Engineer: The target is a universal stress protein from Roseibium: MITKILVALDIADEASSEHLLKTASDLSKLHSAELHALMVVPTYRMPLVGSYFEPKDEEAMLRRAKEAFLSFLQDKAPEEQQVKGHIAHGTIYDEINRVAESLGCQLIVLGAHRPELSDYLLGPNAARVVRHARQSVYVVRDDTE

The starting minibinder is: QRDRDAERFEVTAFVTRDARGNRTIRLIITTLNRRGEVLRMYSVIKTIDPRGRLLSIEFRLLQ

Predicted starting complex, target first:
């Protein structure tokens, strides 16, 4: 029984995120499930990059991410439907799986990313979520046709 | 308890549209500390016309 759905959004790609949220909204209505939206702010743990980031810069990045997420939900959330928004900070696929488990979601909705050379390849984050999730995963592909 | 320890945030959003196309956006925004305790909870209710102009806004501290 699907009672909670988690959609993982990339707010930097607003058109893709809008499409994902619409798809998850339709699935939520079909199952009468709670709709949860997740934005993961990536952690940059590479040695060179880590040397250039001060704690105050990370805080500023997180504040801007919150503002962008709130703005996105205000502009794009489906009408007549409650959306519960969450922000996580860490490795994208790990945080998606962790949040889905913590919230008790049965379905994860995410994008496939647009492969540069092939329409059937998954991006690395989607592939890792699909491989390791304990939940069902609904992968949304771009439909240009 | 302002935001000296705020580390997490959650939002519940609910958007409606009336017959004239005005949108009412209801947000409940919750700030939590690292221990998961609620630091601040407030509601924001905005009404926006179809052209994107703000018609009204209401803030209410809930906690």
């Amino acid at each position: 029984m699907i009672t909670k759905i988690l959609v993982a959004l990339d707010i930097a790609d607003e058109a893709s995120s809008e499409h994902l949220l619409k798809t998850a909204s339709d699935l939520s209505k079909l199952h009468s499930a709670e709709l949860h939206a997740l934005m993961v702010v990536p952690t940059y743990r590479m040695p060179l990059v880590g040397s250039y980031f001060e704690p105050k810069d990370e805080e500023a990045m997180l504040r801007r991410a919150k503002e962008a997420f709130l703005s996105f939900l205000q502009d794009k959330a489906p009408e007549e439907q409650q959306v519960k928004g969450h922000i996580a900070h860490g490795t994208i696929y790990d945080e998606i799986n962790r949040v889905a488990e913590s919230l008790g979601c049965q379905l994860i909705v995410l994008g496939a990313h647009r492969p540069e050379l092939s329409d059937y390849l998954l991006g690395p984050n989607a592939a890792r979520v699909v491989r390791h999730a304990r939940q069902s995963v609904y992968v949304v592909r771009d439909d240009t046709e | 308890q302002r935001d000296r320890d705020a580390e997490r945030f959650e939002v519940t959003a609910f958007v409606t549209r009336d017959a004239r196309g005005n949108r009412t956006i209801r947000l409940i925004i919750t700030t939590l500390n690292r221990r998961g305790e609620v630091l601040r909870m407030y509601s924001v209710i905005k009404t926006i016309d179809p052209r994107g102009r703000l018609l009204s806004i209401e803030f209410r501290l809930l906690q």

Analyst: All structures and binding outcomes here are computed predictions, not measurements.

Engineer: Binder residues I25 and L27, on strand 2, both rest against the target's helical Q74. What happens to predicted affinity when I25W and L27F are introduced?

Analyst: It falls sharply. Both rings touch target Q74, W25 hydrogen-bonds to its backbone, and F27 reaches target L73. Binder R23 also gains a salt bridge to target E79. These added contacts don't explain the loss, though two large rings may fit poorly here.

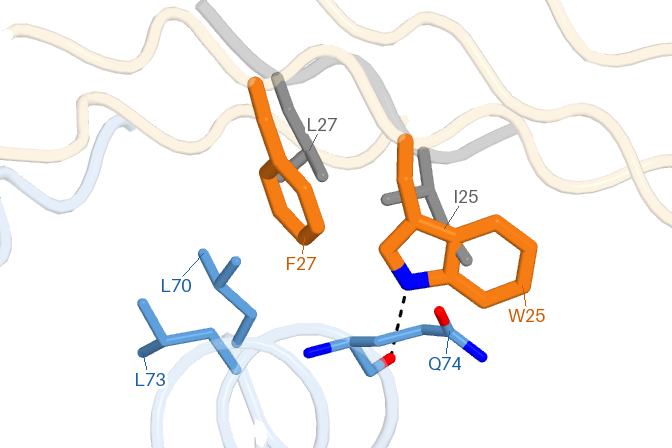
I25W and L27F beside target L70, L73 and Q74, with old side chains gray, new ones orange and target residues blue. These views use one predicted model apiece and draw its polar contacts as dashes; only those that persist from model to model count as bonds in the text.

Engineer: On binder strand 1, A13 shares a backbone hydrogen bond with target V83, and R17 forms a salt bridge with target E79. Would A13M with R17K hurt the binder's grip?

Analyst: Yes, it is predicted to weaken binding. Both interactions survive and M13 reaches target L73 and Q74, but binder I29 leaves target L70. The contacts don't reveal which substitution is responsible.

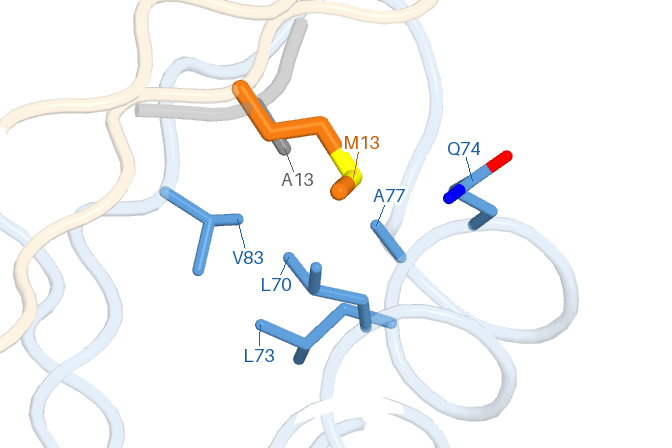
A13M among target L70, L73, Q74, A77 and V83.

Engineer: Binder V11 and I29 both touch target L70, and V11 also pairs with the backbone of target G85. Is the V11R, I29V mutant worth pursuing for binding?

Analyst: No, predicted binding is far worse, and the binder has no reliable placement. A long, charged arginine probably suits this nonpolar patch poorly, although shortening residue 29 may contribute.

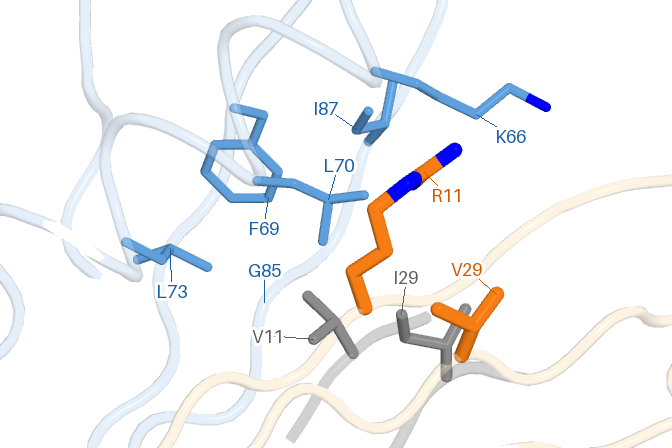
V11R and I29V overlaid on the parent's pose, near target F69, L70 and G85.

Engineer: Next to binder A13 and its backbone bond, F14 lies against target loop residues E80, Q81 and Q82. Does A13L with F14L weaken or strengthen the association?

Analyst: Neither, in the prediction. L13 adds contact with target L73 and Q74, and binder R17 gains a backbone hydrogen bond to target E80. However, L14 loses target Q82 and binder I29 loses target L70, so gains and losses may cancel.

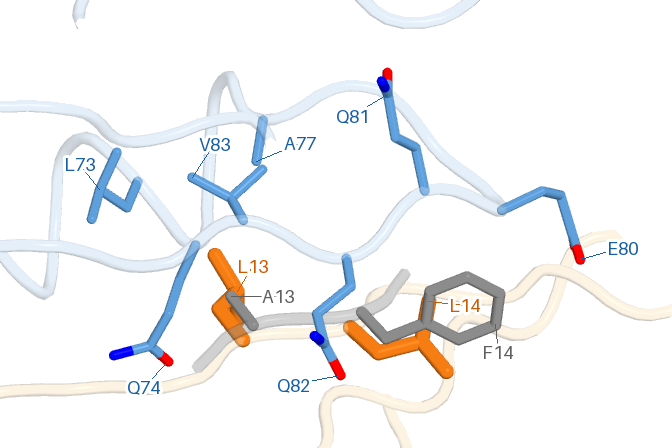
A13L and F14L with target L73, Q74, E80, Q81 and Q82.

Engineer: Binder I25 touches target Q74, and K46, on binder strand 3, hydrogen-bonds to it. What happens to affinity with I25L and K46E?

Analyst: Predicted affinity drops steeply, leaving no dependable bound structure. Glutamate cannot donate a hydrogen bond as lysine does, and it may be repelled by the target's acidic loop, but the effect of I25L can't be separated out.

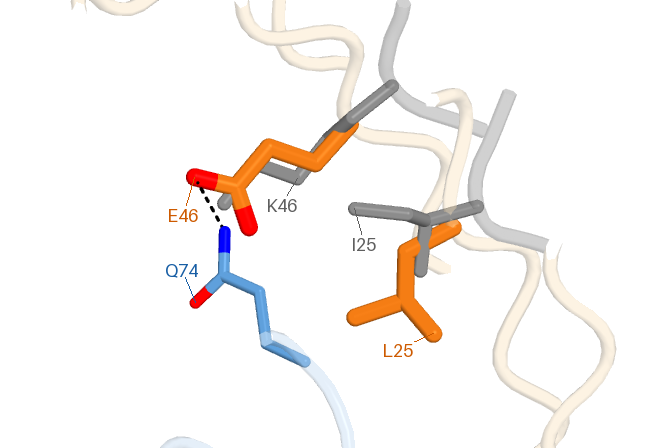
I25L and K46E around target Q74.

Engineer: Binder loop residues D5 and A6 make no consistent contact with the target. Would D5R with A6E hurt the grip?

Analyst: No, it is predicted to improve it, and this mutant becomes the parent sequence. E6 forms a salt bridge with target K66, while R5 has no steady partner. The new charge pair plausibly extends the interface, though either substitution could contribute.

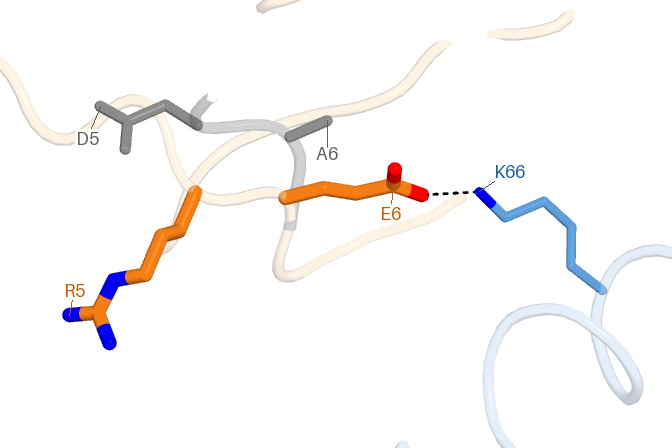
D5R and A6E with target K66.

Engineer: Binder V11 sits against target L70 and G85, while binder K46 hydrogen-bonds to target Q74. Is V11T with K46R worth pursuing?

Analyst: No, it is expected to bind much less well. The binder shifts, with T11 keeping the backbone bond to G85 but no longer nestling against it, and R46 touching Q74 without a hydrogen bond. Binder E6 loses its salt bridge, and binder F9 loses the parent's backbone bond to target I87. A polar group at 11, a bulkier tip at 46, or both may unsettle the fit.

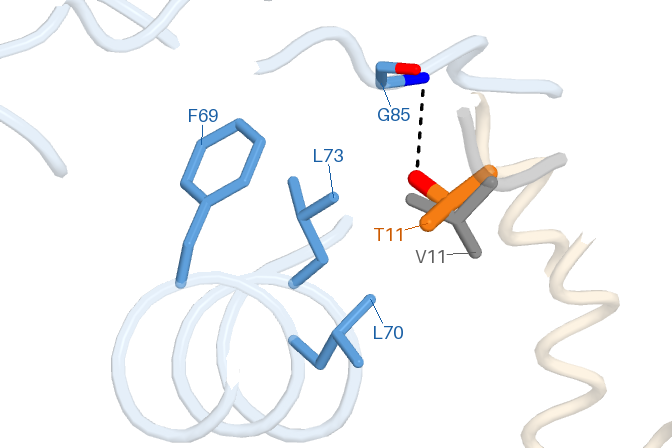
V11T near target F69, L70, L73 and G85.

Engineer: Binder F9 contacts target K66, L70 and I87, and binder R17 pairs with target E79. Does F9L with R17E weaken or strengthen the association?

Analyst: It greatly weakens the modelled association, and no clear binding position emerges. Leucine may cover less of the patch than the ring does, while E17 would probably repel E79.

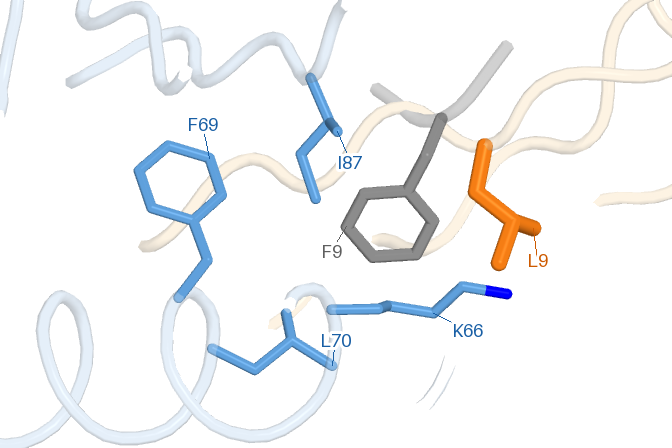
F9L superimposed on the parent's pose, with target K66, F69, L70 and I87.

Engineer: Binder T12 touches target Q82, and binder V15 bonds to target E80 through their backbones. What do T12V and V15I do to affinity?

Analyst: Computed affinity holds steady, so the parent sequence stays. Both interactions persist, and I15 also reaches target Q74. Old and new residues are all beta-branched, which probably preserves the strand's shape.

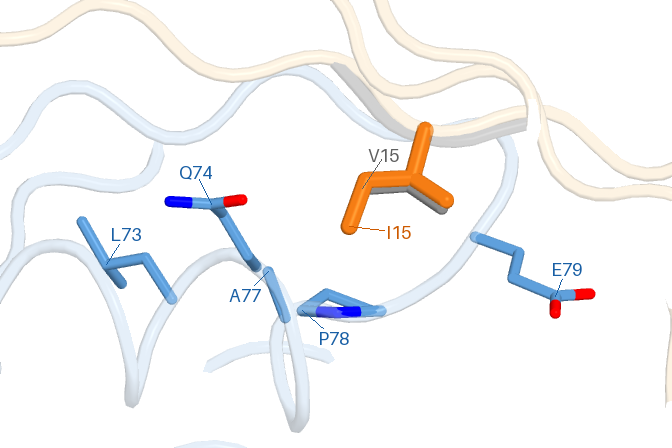
V15I beside target Q74, A77, P78 and E79.

Engineer: Binder F9 and V11 share target L70 and pair with the target's strand at I87 and G85. Would F9I with V11T hurt the grip?

Analyst: Yes, predicted binding is far weaker, with no trustworthy arrangement of the complex. Removing a ring and adding a hydroxyl may spoil the nonpolar cover over L70. Both mutants containing V11T fare badly, but neither isolates it.

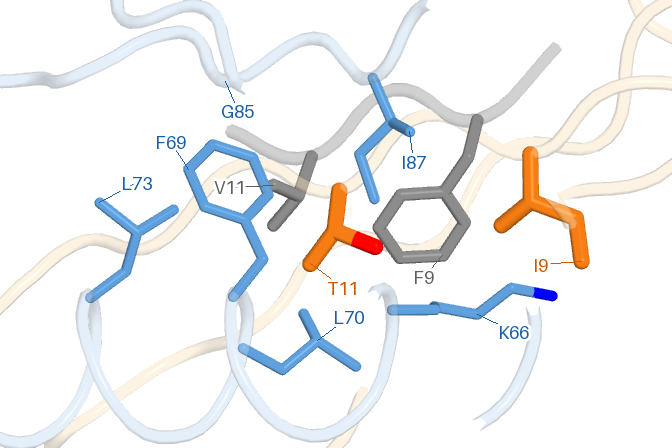
F9I and V11T on the parent's pose, with target K66, L70, G85 and I87.

Engineer: Binder E6 bridges to target K66, while binder E10 only grazes target G85 and H86. Is E6A with E10R worth pursuing?

Analyst: No, computed binding is much poorer, and the binder's placement is uncertain. Alanine cannot form the salt bridge, but the starting design docks with A6, which suggests that reversing the charge at 10 also matters.

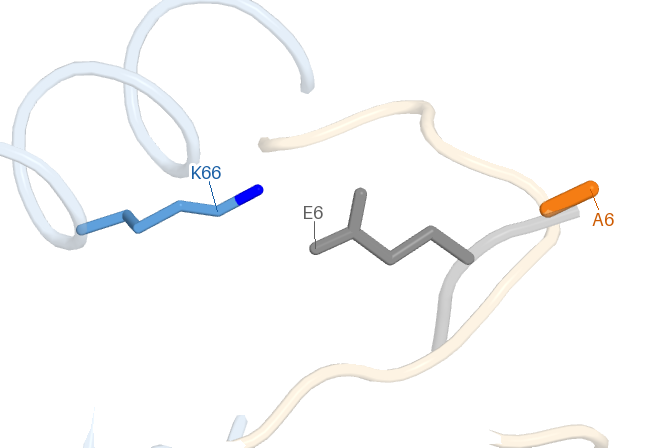
E6A overlaid on the parent's pose, beside target K66.

Engineer: Binder A13 bonds to the backbone of target V83, and binder R23 to that of target Q74. Does A13Y with R23T weaken or strengthen the association?

Analyst: It is predicted to weaken it severely, and no convincing complex results. Tyrosine may be too large for a space that accepts leucine, and threonine is probably too short to replace arginine's hydrogen bond.

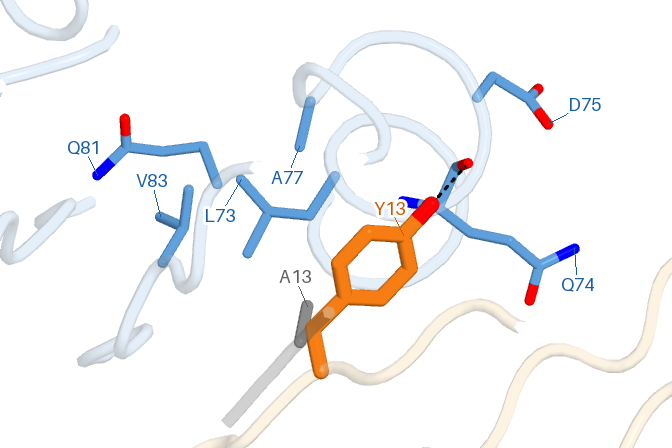
A13Y among target L73, Q74, A77, Q81 and V83.

Engineer: On binder strand 2, L27 touches target Q74, and L32 has no lasting target contact. What happens to affinity with L27M and L32R?

Analyst: Predicted affinity rises, and both substitutions join the parent sequence. M27 spans target L70, L73 and Q74, while binder V11 gains target F69 and binder I48 gains target Q74. Flexible methionine may let the sheet settle against the helix. R32 finds no steady partner, but an indirect contribution remains possible.

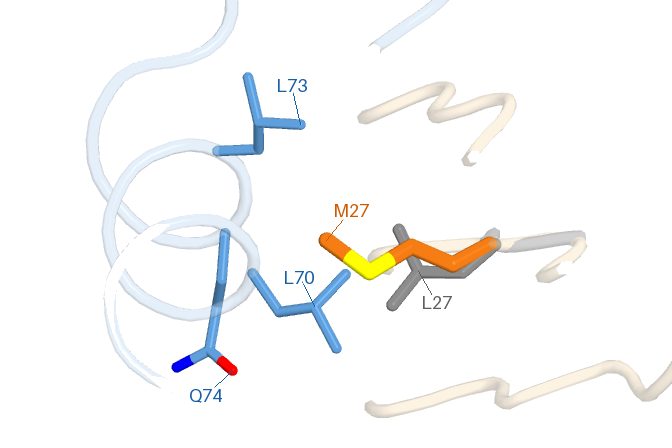
L27M against target L70, L73 and Q74.

Engineer: Binder E10 brushes target G85 and H86, and binder V15 pairs with target E80. Would E10D with V15I hurt the grip?

Analyst: Yes, modelled binding suffers greatly. The binder shifts, D10 has no stable contact, and I15 meets target A77 and E79 without the backbone bond. Binder E6 loses its salt bridge, F9 its bond to target I87, and V11 its contact with target F69. Since V15I is tolerated alongside T12V, E10D is the likelier cause, though E10's faint contacts don't explain why.

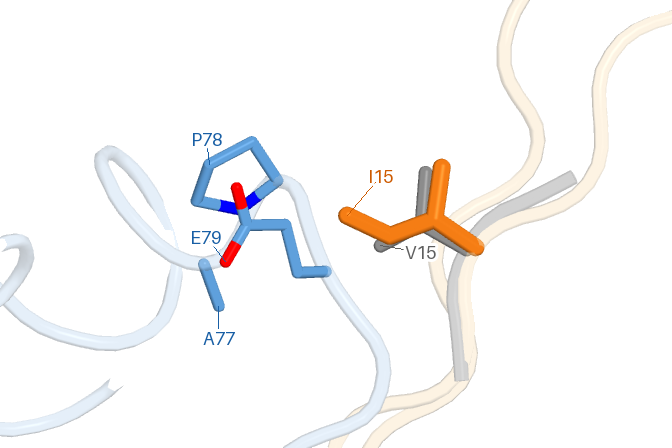
V15I near target A77, P78 and E79, with the parent overlaid on the mutant's pose.

Engineer: Binder T12 touches target Q82, and binder F14 covers target E80 through Q82. Is T12V with F14K worth pursuing?

Analyst: Not for binding, which is predicted to stay about the same. V12 and K14 keep those contacts, and binder R17 adds a backbone hydrogen bond to target E80. Lysine's long chain can apparently stand in for the ring along this polar loop.

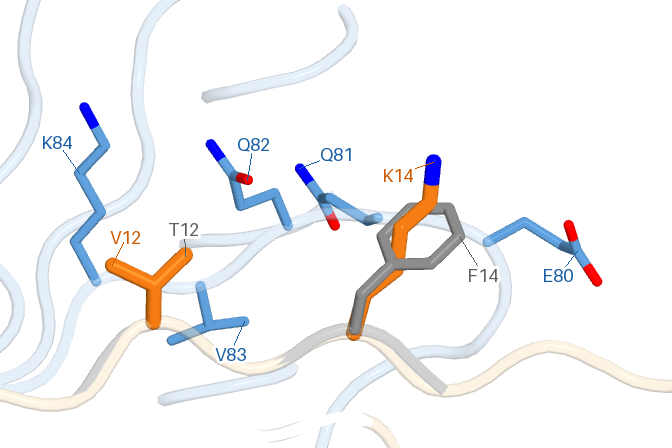
T12V and F14K along target E80 through K84.

Engineer: Binder V15 has its backbone bond to target E80, and binder I29 leans on target L70. Does V15I with I29Q weaken or strengthen the association?

Analyst: It is expected to do neither. I15 keeps the bond and touches target Q74, A77 and E79, while Q29 still meets L70. The binder loses its E6 salt bridge and V11's contact with target F69, and its R8 nears the like-charged target R98. A new salt bridge from binder R5 to target E58 may help compensate.

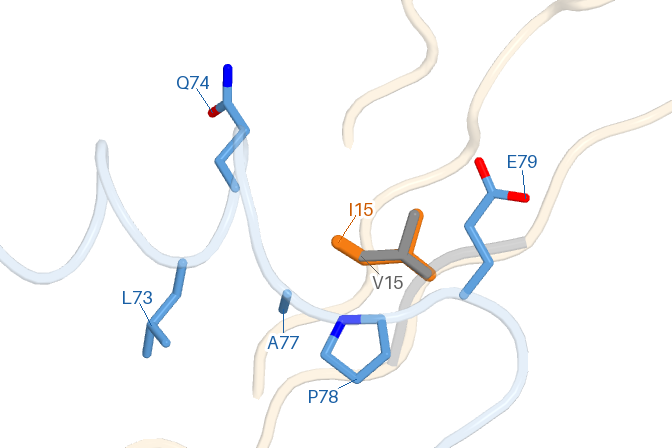
V15I with target L73, Q74, A77 and E79.

Engineer: Binder F14 lies along target E80 through Q82, while Y42, on binder strand 3, has no regular target contact. What happens to affinity with F14R and Y42E?

Analyst: Computed affinity falls a long way. R14 retains only E80, and although binder R17 gains a backbone bond there, binder E6, V11 and I48 lose their links to target K66, F69 and Q74, respectively. Binder R8 again approaches target R98. With lysine tolerated at 14, positive charge alone is an unlikely cause. Arginine's shape or an effect of E42 on the binder's sheet could be responsible.

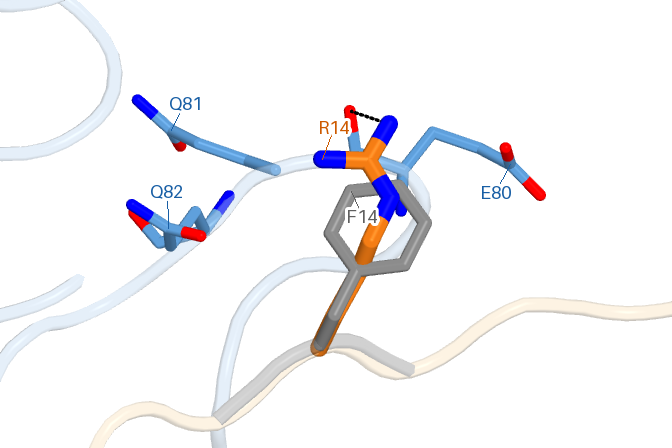
F14R beside target E80, Q81 and Q82.

Engineer: Binder F14 and V15 both meet target E80, through packing and a backbone bond respectively. Would F14E with V15I hurt the grip?

Analyst: Yes, far weaker binding is predicted, with no well-defined docking position. Repulsion between E14 and target E79 and E80 is plausible, although V15I may share the blame.

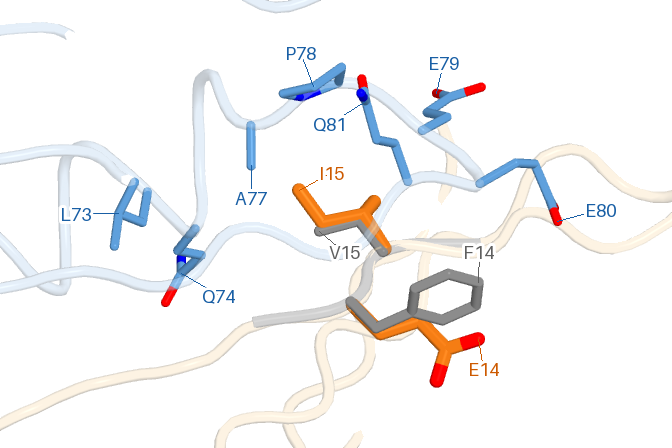
F14E and V15I on the parent's pose, near target Q74, E79, E80 and Q81.

Engineer: Which design comes out best overall?

Analyst: The one carrying D5R, A6E, L27M and L32R, which has a confidently modelled interface and is predicted to bind better than the start: QRDRREERFEVTAFVTRDARGNRTIRMIITTRNRRGEVLRMYSVIKTIDPRGRLLSIEFRLLQ

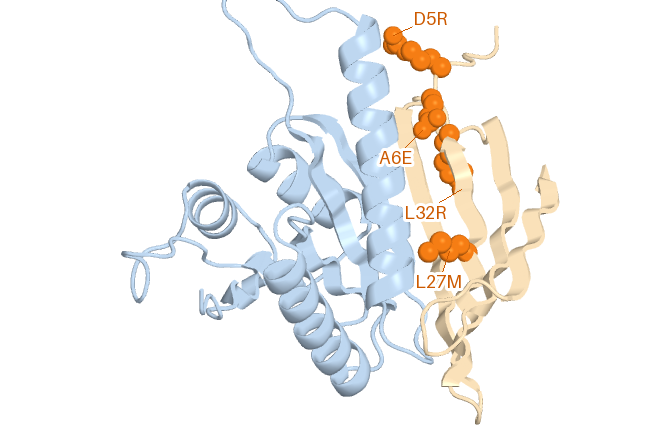
The final complex, with the target pale blue, the binder pale orange and side chains that differ from the start as orange spheres.

Engineer: What does this target want from a binder?

Analyst: The predictions favor a strand whose residues 9, 11, 13 and 15 pair with the backbones of target I87, G85, V83 and E80. Nonpolar side chains cover the target helix around L70, with an aromatic at binder position 9, valine at 11 and flexible methionine at 27. Binder I25 and I48 rest on target Q74, while binder R23 and K46 hydrogen-bond to it. At the ends, binder E6 and R17 complement target K66 and E79.

The binder has some latitude for valine at 12, leucine at 13, leucine or lysine at 14, and glutamine at 29. The predictions argue against polar residues at 11, acidic ones at 14, 17 or 46, large aromatics at 13, 25 or 27, and replacing E10. Because the substitutions come in pairs, each single-position preference remains an inference.